# A nanobody against ribosomal protein L18E

The target is ribosomal protein L18E from the TACK group: MVSHRYLAKKKLRTLKNYSKLWKVVYRYVKRPRRKMVEVNVEKLNYLTREGDIAVVPGVVLGGGKIDHKITVVAVSFTKGSLKKLEEAGCKYIYMWELDEPPRGPNIKLII

The starting nanobody, numbered sequentially like the target: EVQLVESGGGVVQPGGSLRLSCVASRIIIRGYAMAWYRQTPGNQRDWLATINTFGQKLYADSVKGRFTVSRDNAKNTVYLQMNSLRPEDTALYYCRDSTYDYWGQGTLVTVSS

Predicted complex (target, then binder):
């Protein structure tokens, strides 16, 4: 069974070619595991508005609250984060599950 | 060896509907993101829809509102419900495992008067 990080790195070899944002995402995900980005749902709540697409080049953690609908693309999600994202009506997607990267002015890289 | 087998293609008039099925073997689709693509003559395969491991659904702009992807884990099957079909939807439709890049053989959909 391959890890979520391995799958994300594999997919990012393609995704990185779409934009500077995805090149930066790839750079963060390539870091050693101990340096992987970790973002609590509270930070997602603070930095986003309804309808935004949050790209997290690491793990989404369940700390705090999120109270509006966004789409979150990440390497992985803790059980606590999934519960809170679901309760807020958010979409949550593993990075390697993307066939095409999302587009638009409402995409935010969150670290 | 992993196999994905599409079915449900056929000839339909504009405005009609079809439901495509993709039955998987040698993998359990619950743990995988599954996608639908289509290919018209002379063109690359176009992504249409994905249903991820959590059941979240993503759509290409060209089919959003008309097509619905769904999954039945008990039957190891992914579906594509296609409504309001147009002549430009005529294509060979493929099921794909987005995680490990397994592809089906395709099922032909023809939309014509």
């Amino acid at each position: 069974m391959v890890s979520h990080r391995y799958l994300a790195k594999k997919k990012l070899r393609t995704l990185k070619n779409y934009s500077k944002l995805w090149k930066v995402v790839y750079r963060y995900v390539k870091r050693p595991r101990r340096k992987m980005v970790e973002v609590n749902v509270e930070k997602l709540n603070y930095l986003t508005r309804e309808g935004d697409i949050a790209v997290v080049p690491g793990v989404v953690l369940g700390g705090g609250k999120i109270d509006h609908k966004i789409t979150v693309v990440a390497v992985s999600f803790t059980k606590g984060s999934l519960k809170k994202l679901e309760e807020a009506g958010c979409k949550y997607i593993y990075m390697w599950e993307l066939d095409e990267p999302p587009r638009g002015p409402n995409i935010k890289l969150i670290i | 060896e992993v196999q994905l087998v599409e079915s449900g293609g056929g000839v339909v008039q504009p405005g009609g509907s079809l439901r495509l099925s993709c039955v998987a073997s040698r993998i359990i689709i619950r743990g995988y993101a599954m996608a639908w693509y289509r290919q018209t003559p002379g063109n690359q395969r176009d992504w249409l829809a994905t249903i991820n491991t959590f059941g979240q659904k993503l759509y290409a702009d060209s089919v959003k509102g008309r097509f619905t992807v769904s999954r039945d884990n008990a039957k190891n099957t992914v579906y594509l419900q296609m409504n309001s079909l147009r002549p430009e939807d005529t294509a060979l439709y493929y099921c794909r495992d987005s995680t490990y890049d397994y592809w089906g053989q395709g099922t032909l959909v023809t939309v014509s008067s």

All structures and binding effects here are computer predictions, not measurements.

## The loops around target E97 and D99

What do the binder substitutions N52Y, R96K and T99F do? N52 hydrogen-bonds to target E97 and the Y92 backbone, R96 forms a salt bridge with target D99 near K11, and T99 rests against target L7 and W96.

Result: Predicted binding is greatly reduced, and no reliable complex emerges. The new rings may be too bulky, or lysine may pair less well with D99.

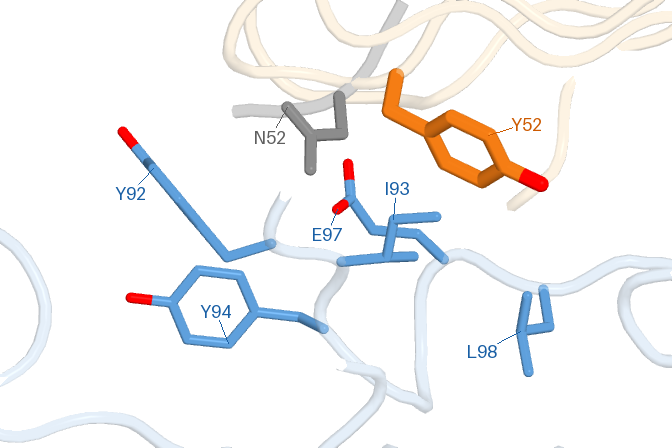
N52Y near target Y92 and E97, with the old side chain gray, the new one orange and target residues blue. Only one of the repeated predictions is pictured each time, with dashes for its possible hydrogen bonds; the text goes by what most predictions agree on, which may be fewer bonds.

How does the starting design respond to N52T, S98N and Y100D? N52 bonds to target Y92 and E97, S98 hydrogen-bonds to target D99, and Y100 grazes target V2.

Result: This candidate is expected to be a much weaker binder and cannot be placed with confidence. The longer N98 might miss serine's bond, but the three effects cannot be separated.

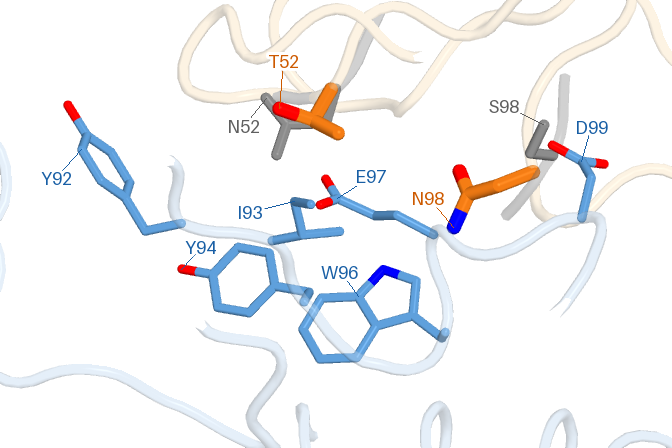
S98N and N52T with target Y92, E97 and D99.

What about A35L, F54T and Y100Q? A35 and Y100 lightly touch target D99 and V2 respectively, while F54 lies against target L82, Y92 and Y94.

Result: The modelled interface deteriorates sharply, leaving no dependable structure. Threonine would cover less of that hydrophobic patch, though it need not be the cause.

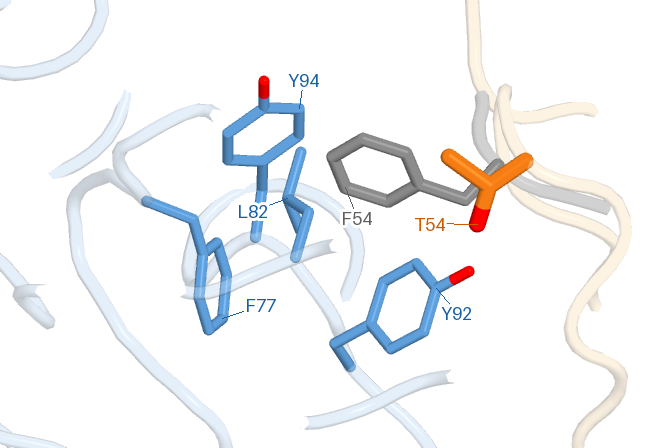
F54T beside target L82, Y92 and Y94.

What follows from T50S, T53E and T99R? T50 hydrogen-bonds to target D99, T53 bonds to target E97 through both backbone and side chain, and T99 contacts target L7 and W96.

Result: The trio is predicted to diminish binding greatly, with no credible placement. Repulsion between the new glutamate and target E97 is one plausible contributor.

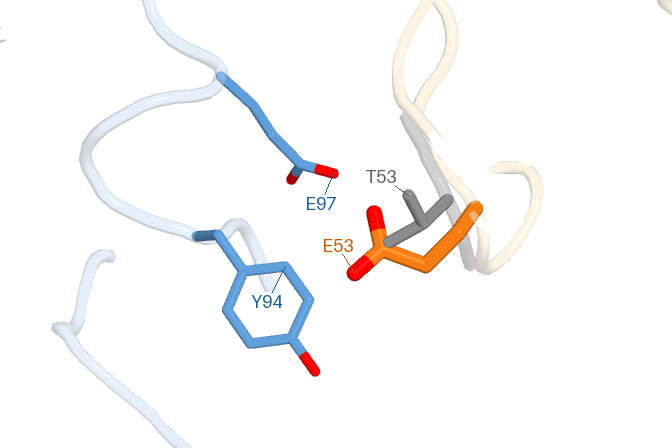
T53E near target Y94 and E97.

How do N52D, Q56N and L58M fare? N52 bonds to target Y92 and E97, while Q56 lies along target strand residues K91 and Y92, and L58 meets target I93.

Result: Predicted binding falls steeply, and the binder's position becomes uncertain. Aspartate loses asparagine's hydrogen-bond donor and brings negative charge toward target E97, which may be unfavorable.

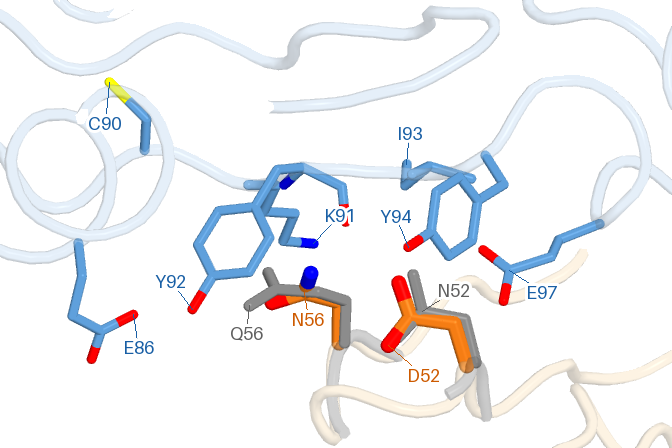
N52D and Q56N with target K91, Y92 and E97.

What happens with T50Y, Q56V and T99N? T50 bonds to target D99, Q56 contacts target K91 and Y92, and T99 touches target L7 and W96.

Result: A far weaker binder is expected, without a trustworthy complex. Tyrosine may not fit where a small threonine reaches D99, although either other substitution could contribute.

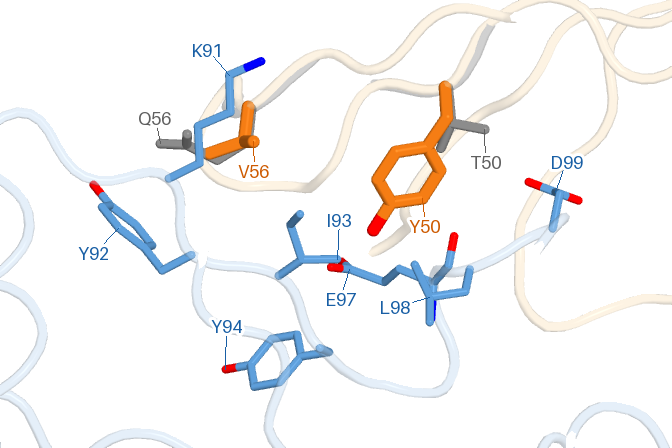
T50Y and Q56V near target K91, Y92 and D99.

## The space beside target D99

What does A35L do alone? This CDR1 alanine only brushes target D99.

Result: Predicted binding is greatly reduced, with no reliable placement. Leucine probably crowds D99 or the binder residues holding it, so a faint contact need not mean spare room. This substitution could also account for the earlier loss with F54T and Y100Q.

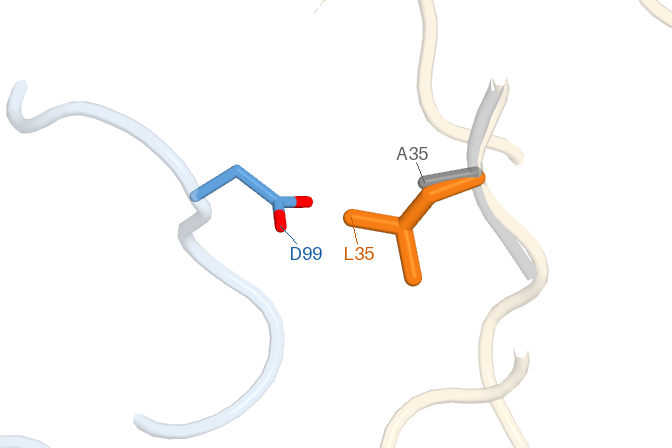
A35L beside target D99.

How do R96S, S98T and Y100H affect CDR3? R96 and S98 both engage target D99, while Y100 skims target V2.

Result: The modelled interface deteriorates badly and has no dependable geometry. Serine cannot replace arginine's salt bridge, a likely but unisolated cause. The starting sequence remains the best design so far.

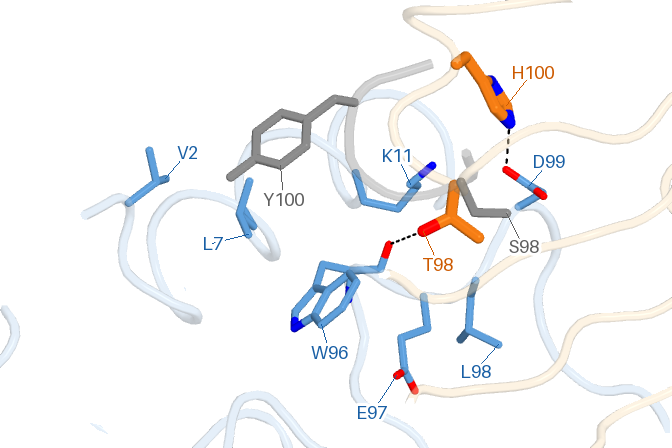
S98T and Y100H with target V2, L7 and D99.

## CDR2 along the target strand

What comes of T53S and Q56W? T53 hydrogen-bonds to target E97, and Q56 rests on target K91 and Y92.

Result: The modelled interface improves, and both substitutions enter the best design so far. S53 keeps the bonds to E97, while W56 covers K91 and Y92 and also reaches target C90. The broader ring may explain the gain, but neither substitution is tested alone.

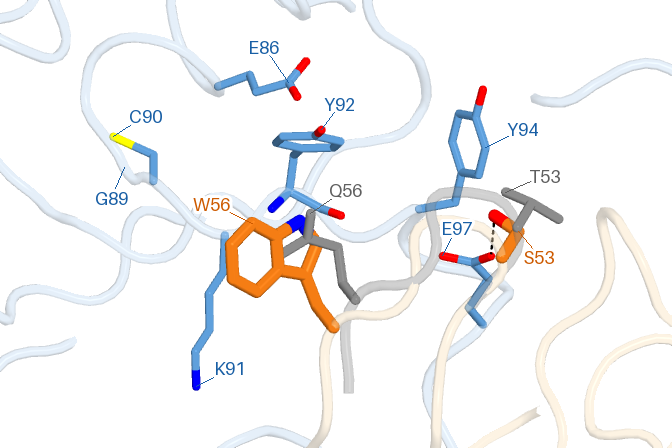
Q56W and T53S with target C90, K91, Y92 and E97.

What if F54W and L58Y are added? F54 contacts target L82, Y92 and Y94, and L58 contacts target I93.

Result: This candidate is expected to be a much weaker binder, with no convincing complex. Larger rings on both sides of W56 may overcrowd the loop.

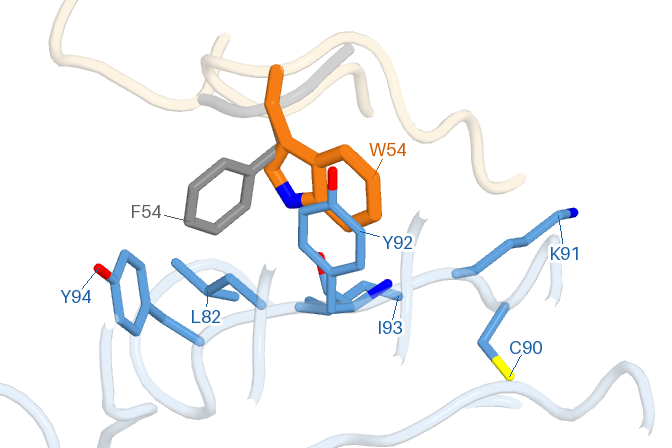
F54W near target L82, Y92 and Y94.

What does S53I do by itself? S53 hydrogen-bonds to target E97 through its backbone and hydroxyl.

Result: It is predicted to diminish binding sharply, leaving the placement unresolved. With these neighbors, the loop may be unable to accommodate a branched side chain or compensate for the lost hydroxyl.

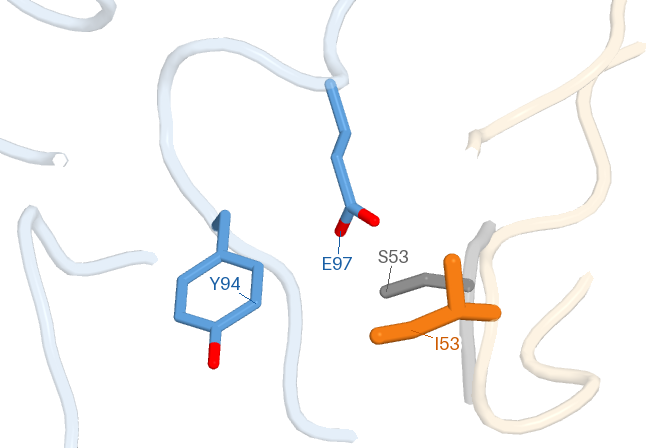
S53I beside target Y94 and E97.

And N52T by itself? N52 lies against target E97 and hydrogen-bonds to it and to the Y92 backbone.

Result: Predicted binding is improved, and T52 joins the best design so far. Threonine only grazes target I93 and E97, but W56 now bonds to the Y92 backbone and binder D101 gains a salt bridge with target K10. The shorter side chain may let its neighbors settle better. Its earlier loss therefore probably reflects S98N, Y100D or the different background.

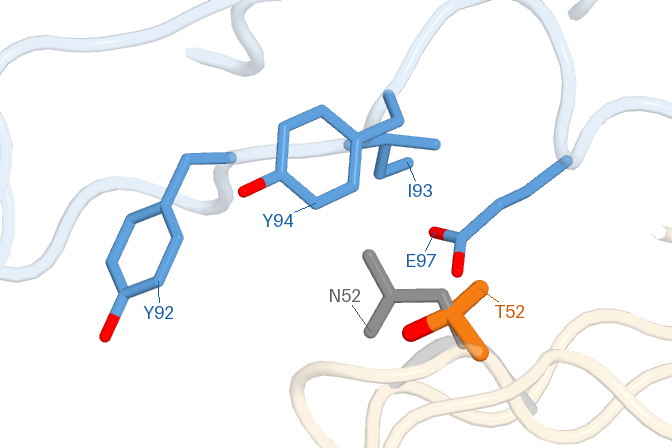
N52T near target Y92, I93 and E97.

With T52 in place, how do S53I and K57I perform? S53 still bonds to target E97, while K57 has no persistent target contact.

Result: The modelled interface deteriorates greatly. I53 meets target Y94 and W96 but loses the E97 bonds, and I57 makes no lasting contact. The binder moves, separating Y37 from target D99 and T99 from target L7, which may outweigh the new hydrophobic contacts.

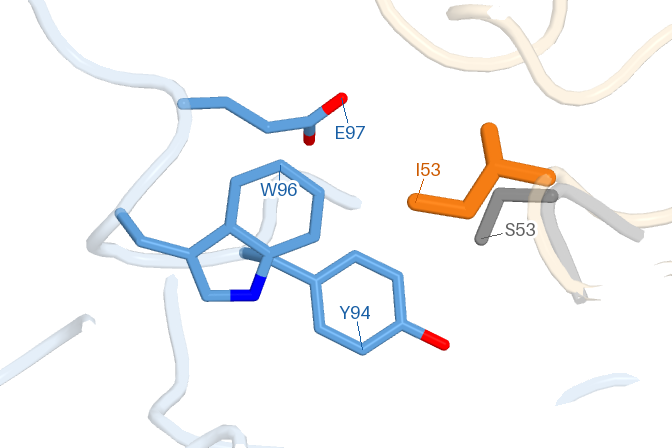
S53I with target Y94, W96 and E97.

What is the effect of W56L alone? W56 covers target K91 and Y92 and bonds to the Y92 backbone.

Result: A weaker binder is expected. L56 contacts target K91 and I93 but cannot make that bond, and although T52 moves against target E97, F54 loses target L82, T99 loses target L7 and D101 loses target K10. These losses together probably explain the decline.

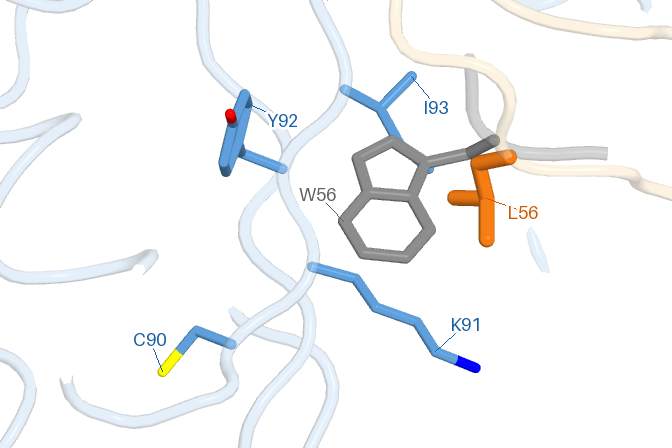
W56L near target K91, Y92 and I93.

## The strand patch and neighboring loops

What do L58D and R96S bring? L58 lightly touches target I93 and L98, and R96 pairs with target D99 despite the like charge of nearby target K11.

Result: Predicted binding is strongly reduced, with no reliable structure. Losing the salt bridge may cost more than relieving the repulsion gains, and aspartate is probably a poor match for the hydrophobic neighbors of position 58.

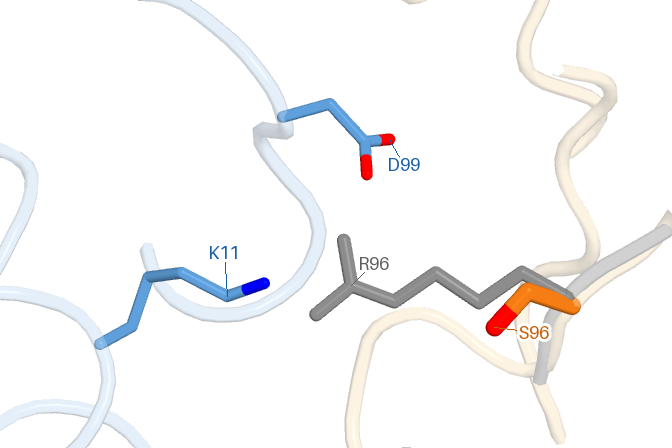
R96S near target K11 and D99.

How do F54L, L58I and S98L compare? F54 contacts target L82, Y92 and Y94, L58 brushes target I93 and L98, and S98 bonds to target D99.

Result: Together they are predicted to diminish binding severely, and no placement is convincing. Putting leucine in place of a hydroxyl beside D99 is one possible cause.

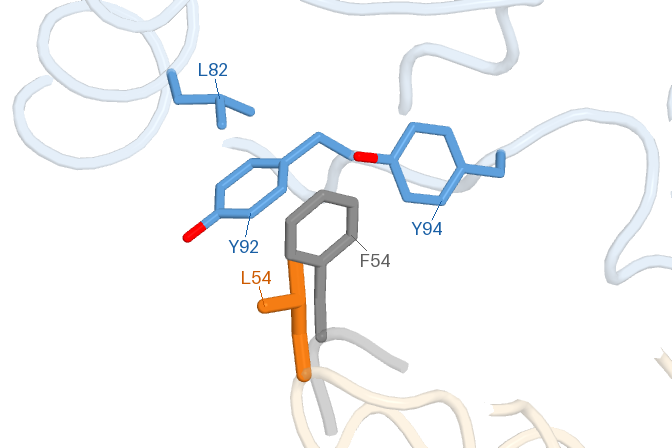
F54L beside target L82, Y92 and Y94.

What happens when Y32R, S53I and W56L are combined? Y32 grazes target E97, S53 bonds to it, and W56 covers target K91 and Y92, bonding to the latter's backbone.

Result: This candidate is expected to be a stronger binder and becomes the best design so far. I53 lies against target Y94 and W96 while keeping the backbone bond to E97, L56 meets target K91 and I93, and T52 rests on E97. R96 is no longer close to target K11, though F54 loses target L82 and D101 loses target K10.

R32 makes no lasting contact but might help through long-range attraction to the acidic loop. Since S53I and W56L each lose in other candidates, the gain seems to depend on the combination, and the contacts do not fully explain it.

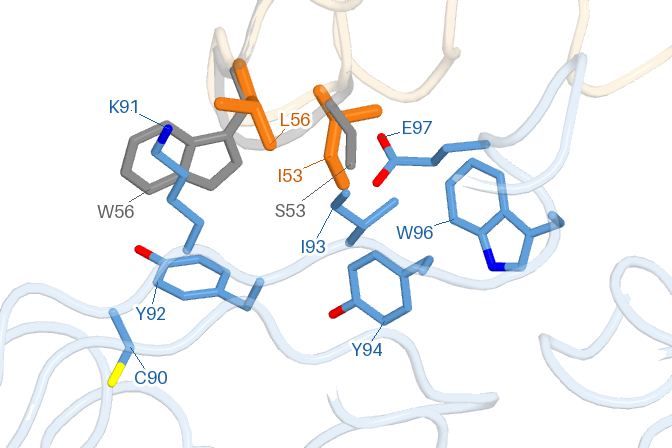
W56L and S53I with target K91, I93, Y94, W96 and E97.

What about A35N, I53N and Y100A? A35 skims target D99, I53 contacts target Y94 and W96 and bonds to E97 through its backbone, and Y100 now rests on target V2 and L7.

Result: The modelled interface deteriorates drastically, leaving no trustworthy complex. Reduced hydrophobic contact at positions 53 and 100 and crowding at 35 are all plausible causes.

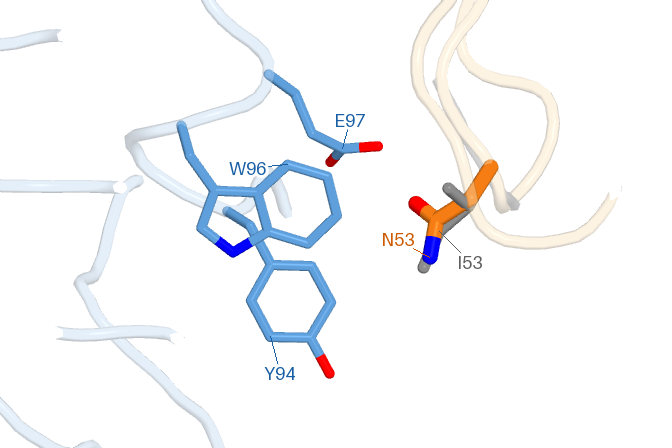
I53N near target Y94, W96 and E97.

How do I29V, F54G and K57E fare? Neither I29 nor K57 holds a persistent contact, while F54 lies against target Y92 and Y94.

Result: Predicted binding is reduced. G54 only grazes target Y92, and V29 and E57 make no lasting contact. A33 gains target W96 and W47 bonds to target D99, but Y37 loses its close fit against D99, T50 loses its bond there, L58 leaves target I93 and R96 approaches target K11 again. Removing the ring may loosen the loop, though its effect is not isolated.

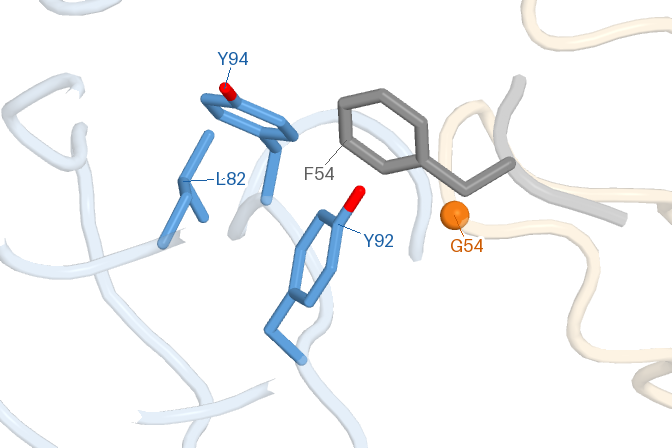
F54G beside target L82, Y92 and Y94.

## What the target wants

The best design overall carries Y32R, N52T, T53I and Q56L. It has a confidently modelled interface and is expected to be a much stronger binder than the start.

Its sequence is: EVQLVESGGGVVQPGGSLRLSCVASRIIIRGRAMAWYRQTPGNQRDWLATITIFGLKLYADSVKGRFTVSRDNAKNTVYLQMNSLRPEDTALYYCRDSTYDYWGQGTLVTVSS

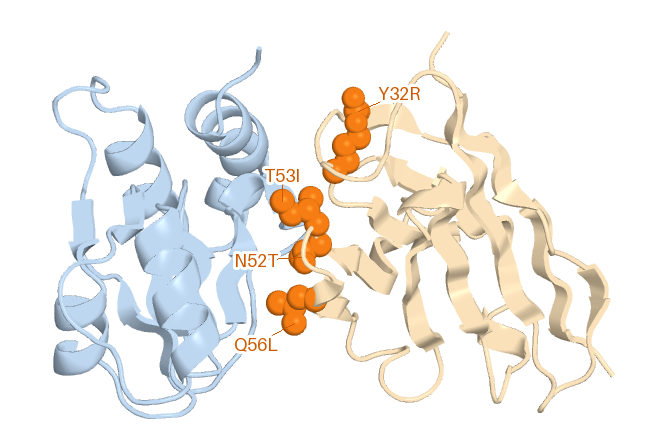
The final complex, with the target pale blue, the binder pale orange and side chains that differ from the start shown as orange spheres.

The predictions favor surrounding target D99 with hydrogen-bond donors and positive charge, supplied by binder Y37, T50, S98 and R96, with W47 alongside and a small alanine at 35. Near target E97, they favor a compact T52 and a backbone hydrogen bond from position 53.

Along the target strand from K91 to Y94, the preferred surface is hydrophobic: binder I53, F54, L56 and L58. Serine at 53 with tryptophan at 56 is also favorable, so these positions are best judged together with position 32. At the edges, binder T99 and Y100 cover target V2, L7 and W96, and binder D61 pairs with target R103.

The predictions argue most directly against leucine at 35 and against introducing I53 or L56 in isolation. More tentatively, because the evidence comes from combined substitutions, they disfavor acids facing target E97, bulky rings at 50 or 52, and replacing binder F54, R96 or S98.